# Shaping a minibinder for a fungal actin-like ATPase domain

The target, from a Clavicipitaceae actin-like ATPase domain-containing protein: MDEYIIIGIDFGTTYSGVAWAYSNEPEDIEVVTTWESELNHCSDLEKTPTQLSFCKGDDNIKWGYNVPANGEVLEWFKLLLLKEKDLPLDMRNSPKLNEARRLQEVSNKDVVDIVACFLTQLWKHALRSIEEANGENLLEKCRLYVVMTLPAIWPHYAQESMRKAAEKAGFLSKRHAGETILKFVSEPEAAALATIKDHSKKSTIQVSENSSSKTFKS

The starting 90-residue minibinder: MSDEEEARELLRRVREAVERGDDEGVREAMRELIRVARRMEDPIEIVALFVLVFVIYASVRGKSPEEQEQILELLEQIAEEMRRRRRRRR

A model of the two together, with the target as the first chain:
Amino acid sequence: MDEYIIIGIDFGTTYSGVAWAYSNEPEDIEVVTTWESELNHCSDLEKTPTQLSFCKGDDNIKWGYNVPANGEVLEWFKLLLLKEKDLPLDMRNSPKLNEARRLQEVSNKDVVDIVACFLTQLWKHALRSIEEANGENLLEKCRLYVVMTLPAIWPHYAQESMRKAAEKAGFLSKRHAGETILKFVSEPEAAALATIKDHSKKSTIQVSENSSSKTFKS
Amino acid sequence: MSDEEEARELLRRVREAVERGDDEGVREAMRELIRVARRMEDPIEIVALFVLVFVIYASVRGKSPEEQEQILELLEQIAEEMRRRRRRRR
């Protein structure tokens, strides 16, 4: 019977977080809280901003809390996975989304690569945190069971783009312990609708026309 | 009494603790629920859903009305998955 490290990722539009558990002690769920050097270890920093800044001509990507507030902040890029027709009407011309489009164009990266850049940093940090919490190299000996949230109302093509971004980020890289399992869990429809109503928008429900294929299987 | 009845009562306790912002109550009830899930077939998928609940719940932002609704709906999904499962045979 395979032992797992179960990794839950809340990849949010504005903030992201990670929690994990060892399958033999699943009651002991640990939230990753060491998001940064600027952090003075404040306990309310259990999530990091879903933000990027690219340094031109350099591999030095700033992400999360390391993105300077006074620079060009690439945020809301998760929404760039949606075609304009699938965005709520109010968001199509939002200043934050327009700035995200401009910064995407300047970076010369497609949206999947931008999302993959952030997920790469999030993933590496999560794995490092798990490794530091275990003194026995438990991470190396266990398979990974990864779950991520996705909005239920997102169309299939956007869900596929998220899969590709996670794959590019290294979530499915080969490991001696065995194949990594990656599942997407749909966010409850009620929460998605509440967010849309706050912005006076219609829900985008293309997934219902294609039999929703939740990646989470029991 | 039954695992299904125990799970239902524990889920009620989690929902109530989330609504009143009782972090210790949430953690305690979820730990007991995970012990029930371990007695069921294919428990890892249910545990993964609890890990997601924890990460969503974990921050000051995890207590907004929108995030509370998200957590409560995930708990309903967990309840449905637990109702579909049976106790492990050994």

Binder helix 3 lies across a largely hydrophobic target sheet bearing Ile6, Ala19, Val147 and Val185, with acidic Asp10 and Glu187 nearby. Helix 2 meets the target's Pro26–Ile29 loop, and helix 4 lies near target Pro188.

All structures here, and all judgments of how substitutions affect binding, come from computation rather than experiment. Each mutant is made from the working design, the best binder so far.

## 1. R31Q and Q70A

Binder Arg31 touches target Glu27, while binder Gln70 hydrogen-bonds to target Glu187. What does replacing both do?

Prediction: The pair is predicted to be neutral and is set aside. Gln31 hydrogen-bonds to the target's Glu27 backbone, and Ala70 touches target Pro188 and Ala191, perhaps offsetting the lost bond.

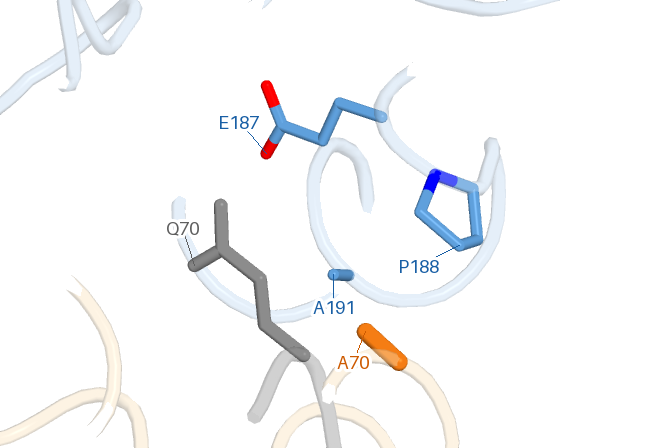
Q70A near target Glu187, Pro188 and Ala191, with the old side chain gray, the new orange and target residues blue. Dashes in these pictures mark polar contacts in a single prediction; a bond that most other predictions lack is treated as absent in the text.

## 2. F54Y and Q77R

Binder Phe54 rests on target Ile29, and binder Gln77 grazes target Val185 and Ser186. Do an added hydroxyl and charge matter?

Prediction: Predicted binding is essentially unchanged, and the working design stays. Contacts are the same, suggesting that neither new group finds a partner.

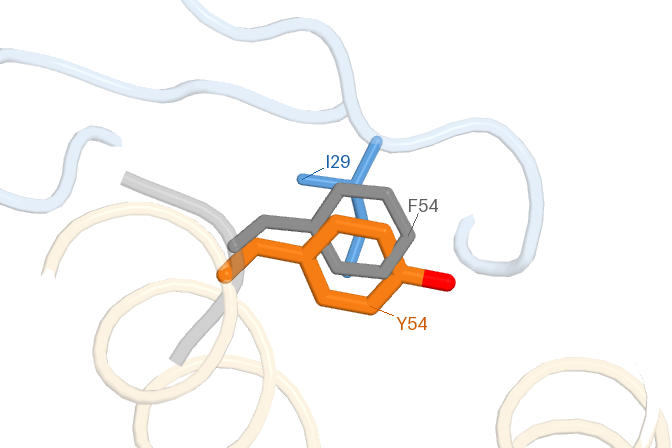
F54Y beside target Ile29.

## 3. I44F and I56R

In binder helix 3, Ile44 touches target Tyr4, Ile6 and Tyr145, and Ile56 touches target Asp10. How do larger residues fare?

Prediction: The modelled interaction gets much weaker. Phe44 trades target Ile6 for Ser23. Arg56 forms salt bridges with target Asp10 and Glu187 but approaches positive Lys47, and binder Gln70 loses its hydrogen bond. Either substitution could be responsible.

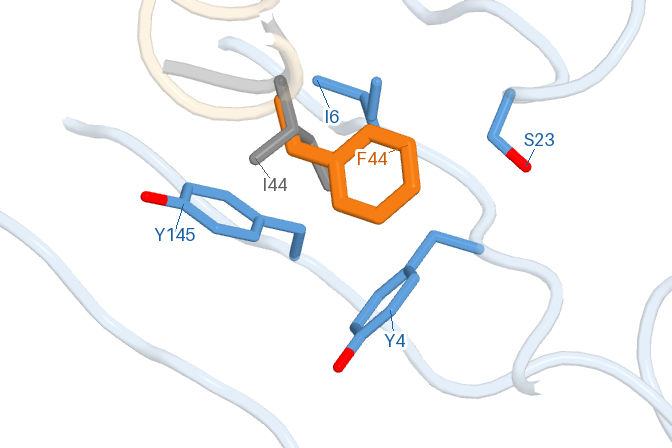
I44F among target Tyr4, Ile6, Ser23 and Tyr145.

## 4. I46S and R85Y

Neither binder Ile46 (helix 3) nor Arg85 (helix 4) steadily touches the target. What happens when they change?

Prediction: The mutant is far less likely to bind, by the model, and cannot be placed reliably. Contacts do not explain this; Ile46 may support the binder's own fold.

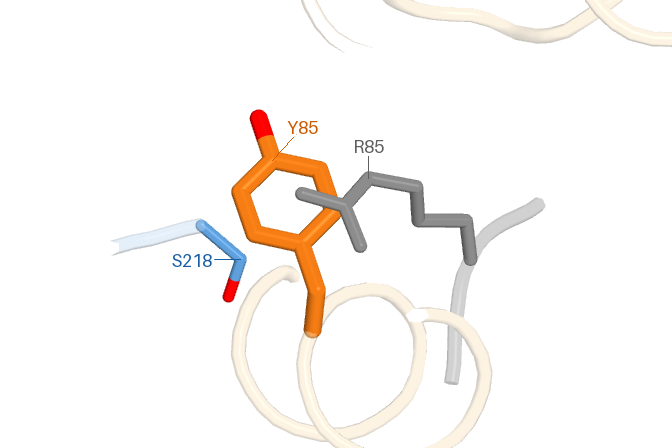
R85Y with target Ser218, the mutant overlaid on the earlier design's pose.

## 5. V47I and Q70R

Binder Val47 touches target Ile6 and Pro26, and binder Gln70 bonds to target Glu187. What do longer side chains bring?

Prediction: The pair is predicted to boost binding and enters the working design. Ile47 keeps the same partners, while Arg70 forms salt bridges with target Asp10 and Glu187. This charge pairing probably outweighs the nearness of target Lys47, though neither substitution is tested alone.

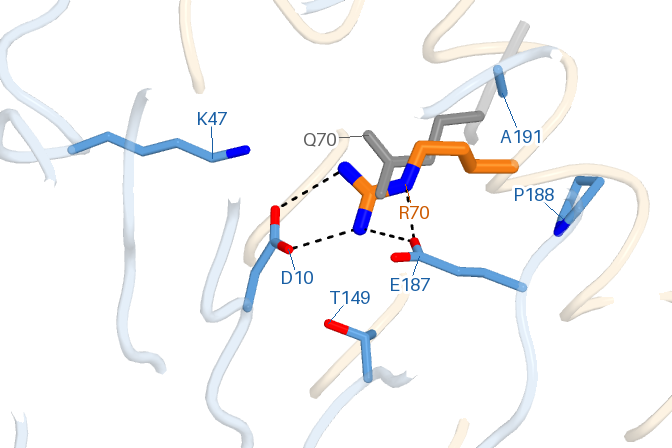
Q70R with target Asp10, Lys47, Glu187 and Ala191.

## 6. I44K and F50Y

Binder Ile44 sits against target Tyr4, Ile6 and Tyr145, while binder Phe50 skims target Ile29. How does added polarity fare?

Prediction: Predicted binding is reduced. Lys44 keeps both target tyrosines but loses Ile6, and Tyr50 remains peripheral. A charge may suit this hydrophobic patch poorly.

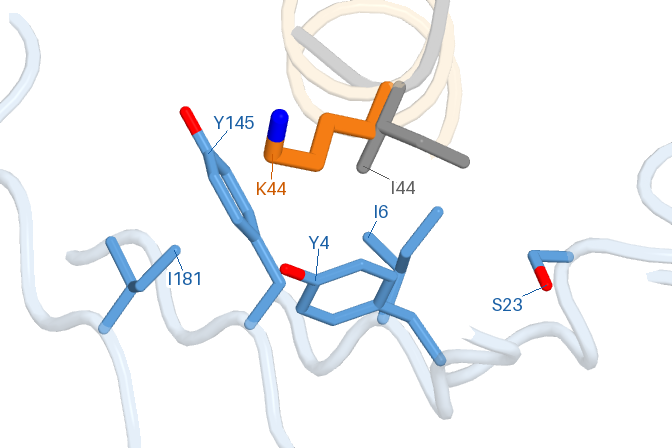
I44K near target Tyr4, Ile6 and Tyr145.

## 7. A48F and I56M

Binder Ala48 contacts target Tyr145 and Val147, and binder Ile56 now only brushes target Asp10 and Lys47. What follows from these substitutions?

Prediction: They are predicted to be strongly deleterious, and no dependable binding position emerges. A phenyl ring at position 48 may prop helix 3 off the sheet, although Met56 could contribute.

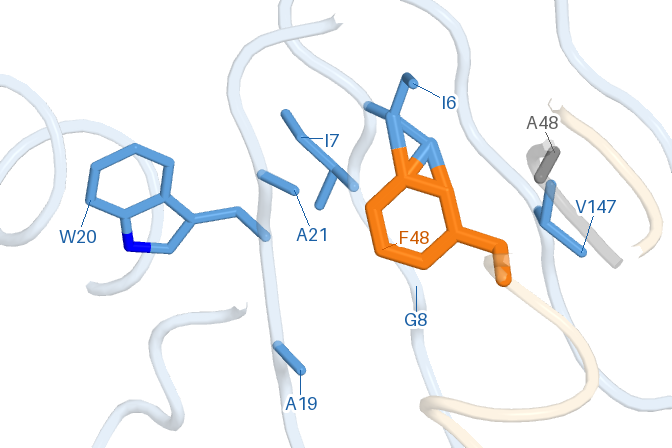
A48F with target Ile6, Gly8, Ala19 and Val147.

## 8. R31K and E66D

Binder Arg31 touches target Glu27, and binder Glu66 touches target Ala194 near acidic Asp198. Do shorter residues of the same charge matter?

Prediction: Predicted binding is about the same, so neither is kept. Both contacts persist, Asp66 avoids target Asp198, and binder Arg38 gains a hydrogen bond to the target's Asn24 backbone. These edge adjustments apparently count for little.

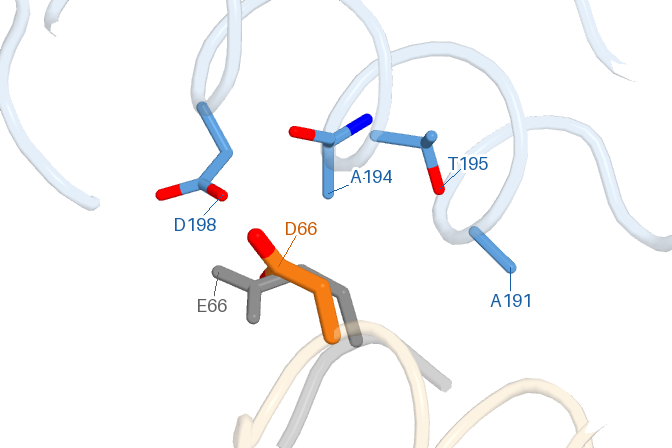
E66D near target Ala194 and Asp198.

## 9. R31K and V55M

Binder Val55 covers target Asp10, Gly17, Val18 and Ala19. How does methionine fare there, alongside R31K beside target Glu27?

Prediction: The mutant is predicted to be neutral and is not adopted. Lys31 retains its contact. Met55 leaves target Asp10 and reaches Val31, Glu46 and Lys47, suggesting room for a flexible chain.

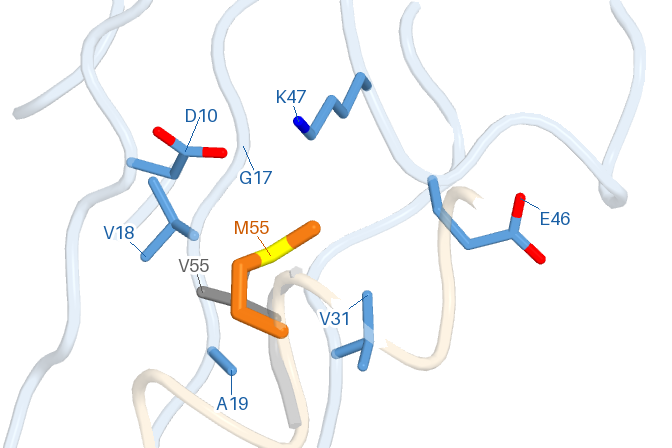
V55M among target Asp10, Val18, Val31, Glu46 and Lys47.

## 10. R70Q and I78L

In binder helix 4, Arg70 pairs with target Asp10 and Glu187, while Ile78 has no lasting target contact. What happens when glutamine returns and leucine comes in?

Prediction: The pair is predicted to diminish binding. Both salt bridges vanish, the binder shifts, and Gln70 only grazes target Pro188 and Glu209. Leu78 stays off the interface, so the lost charge is the likelier cause.

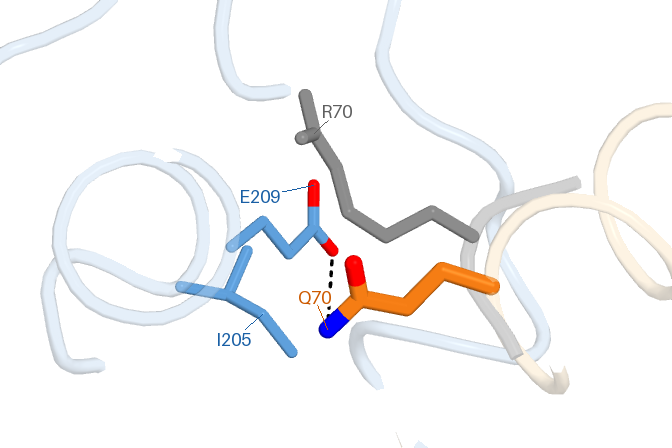
R70Q with target Ile205 and Glu209, the old binder overlaid on the new pose.

## 11. L74F and M82F

Binder Leu74 scarcely reaches target Val185, and binder Met82 has no steady target partner. What do two aromatic rings do for helix 4?

Prediction: Predicted binding is improved, and this becomes the working design. Phe74 settles against target Val185, while Phe82 stays off the interface. Among other contact shifts, binder Ser59 gains a backbone hydrogen bond to target Lys47. Fuller hydrophobic coverage may explain the gain, though Phe82 could act indirectly.

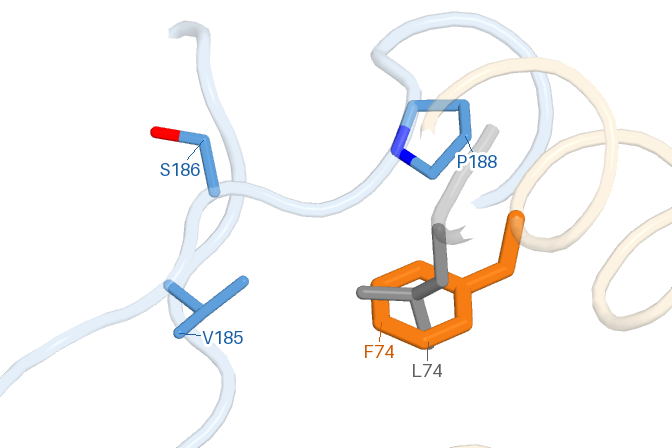
L74F beside target Val185, Ser186 and Pro188.

## 12. R38D and V55A

Binder Arg38 touches target Pro26 and forms a salt bridge with Glu27; binder Val55 contacts target Asp10, Gly17 and Val18. What comes of reversing one's charge and trimming the other?

Prediction: The modelled interaction gets far weaker. Asp38 loses both partners, and Ala55 keeps only target Val18. Lost attraction and thinner packing may both contribute.

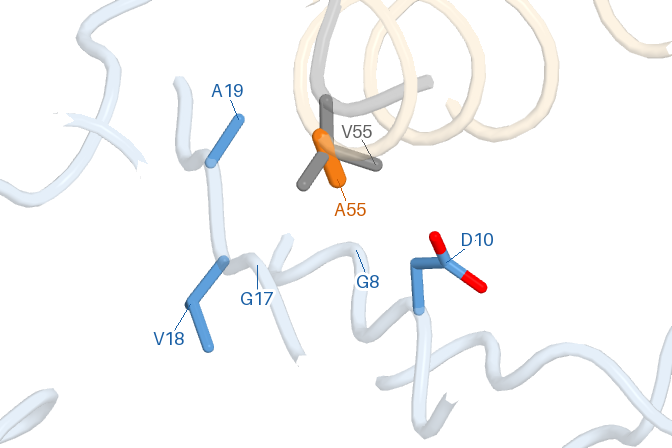
V55A over target Asp10, Gly17 and Val18.

## 13. L52V and F74I

Binder Leu52 spans target Gly8, Val147, Thr149 and Val185, the last shared with binder Phe74. How do smaller, beta-branched residues fare?

Prediction: The mutant is less likely to bind, by the model. Ile74 still touches target Val185, but Val52 reaches only target Val147, probably leaving space unfilled.

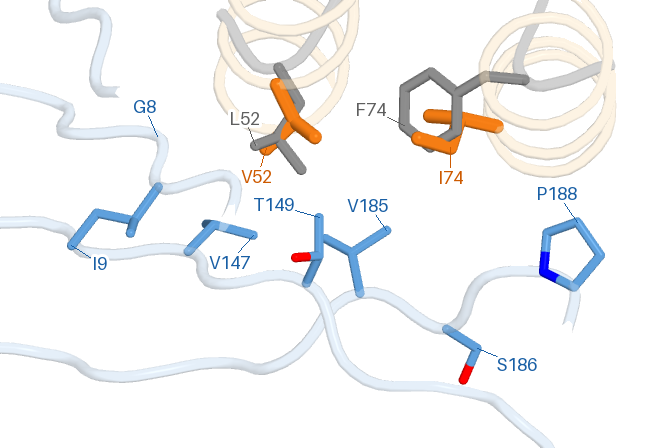
L52V and F74I with target Gly8, Val147, Thr149 and Val185.

## 14. I34M and R61V

Binder Ile34 lies against target Pro26, Glu27 and Ile29, and Arg61, in a binder loop, forms a salt bridge with target Glu46. What does replacing them do?

Prediction: The pair is predicted to be deleterious. Met34 keeps the same partners while Val61 has none, pointing to the missing salt bridge as the probable cause.

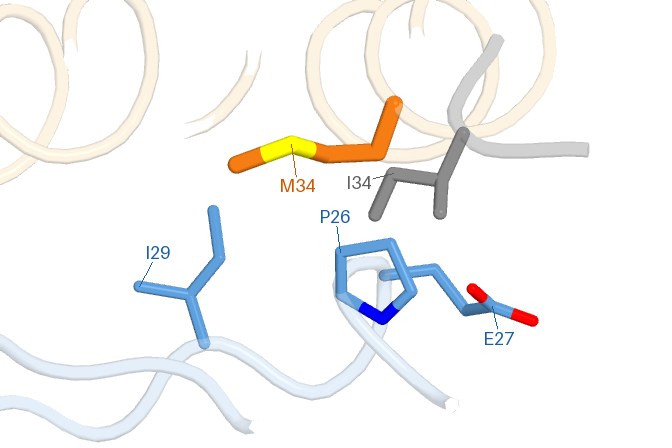
I34M against target Pro26, Glu27 and Ile29.

## 15. L52F and R61E

Binder Leu52 sits on the target sheet, and binder Arg61 pairs with target Glu46. What do a ring and a reversed charge bring?

Prediction: Predicted binding is sharply reduced. Phe52 keeps target Thr149 but exchanges Gly8, Val147 and Val185 for Ile9 and Asp10. Glu61 loses the salt bridge. Poor fit and mismatched charge are both plausible reasons.

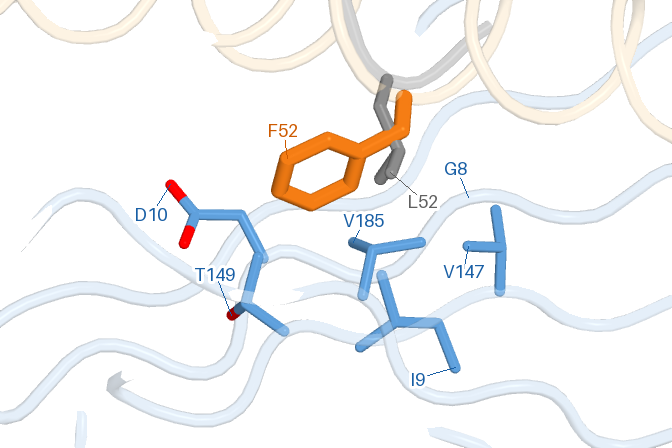
L52F among target Ile9, Asp10, Val147, Thr149 and Val185.

## 16. E45L and L52Q

Binder Glu45 brushes target Tyr145 and Lys183, while binder Leu52 contacts target Gly8, Val147, Thr149 and Val185. What if these positions exchange polarity?

Prediction: The pair is predicted to diminish binding greatly. Leu45 remains marginal. Gln52 hydrogen-bonds to the target's Ile9 backbone but loses both valines, and binder Arg38 loses its salt bridge. The new bond probably cannot repay burying a polar amide.

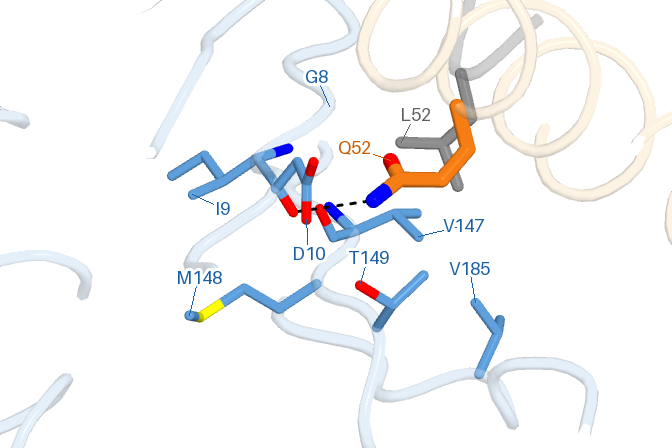
L52Q with target Gly8, Ile9, Val147, Thr149 and Val185.

## The final design

The best design carries V47I, Q70R, L74F and M82F, and is predicted to bind far better than the start.

Its sequence: MSDEEEARELLRRVREAVERGDDEGVREAMRELIRVARRMEDPIEIIALFVLVFVIYASVRGKSPEEQERILEFLEQIAEEFRRRRRRRR

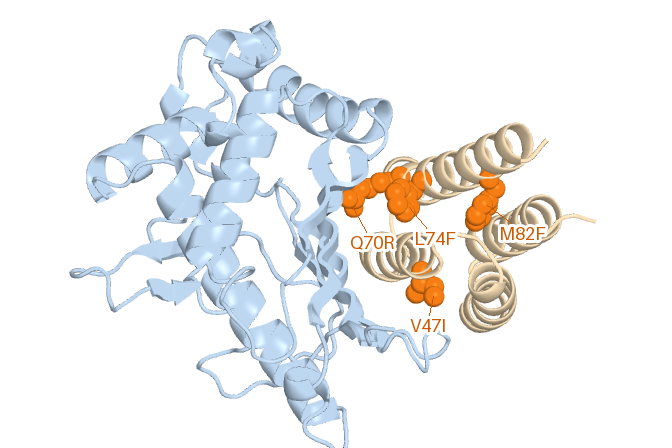
The final complex, with the target pale blue, the binder pale orange and the substituted side chains as orange spheres.

## What this target wants

Because substitutions come in pairs, preferences at single positions are inferences. The predictions favor a closely fitted hydrophobic face on binder helix 3: isoleucine at 44, a small residue at 48, leucine at 52, and valine or methionine at 55. Binder Ile34, Ile47, Val51, Phe54 and Phe74 extend this surface.

Around it, they favor binder arginines facing target acids: Arg38 with Glu27, Arg61 with Glu46, and Arg70 with Asp10 and Glu187. Placement appears to matter, since the mutant carrying Arg56 reaches those last two acids yet fares much worse.

The models argue against removing those salt bridges, enlarging binder Ala48, shrinking Val55, putting a ring or charge at 44, or altering the size or polarity of Leu52. Even hydrophobic residues outside the interface, such as binder Ile46, deserve caution.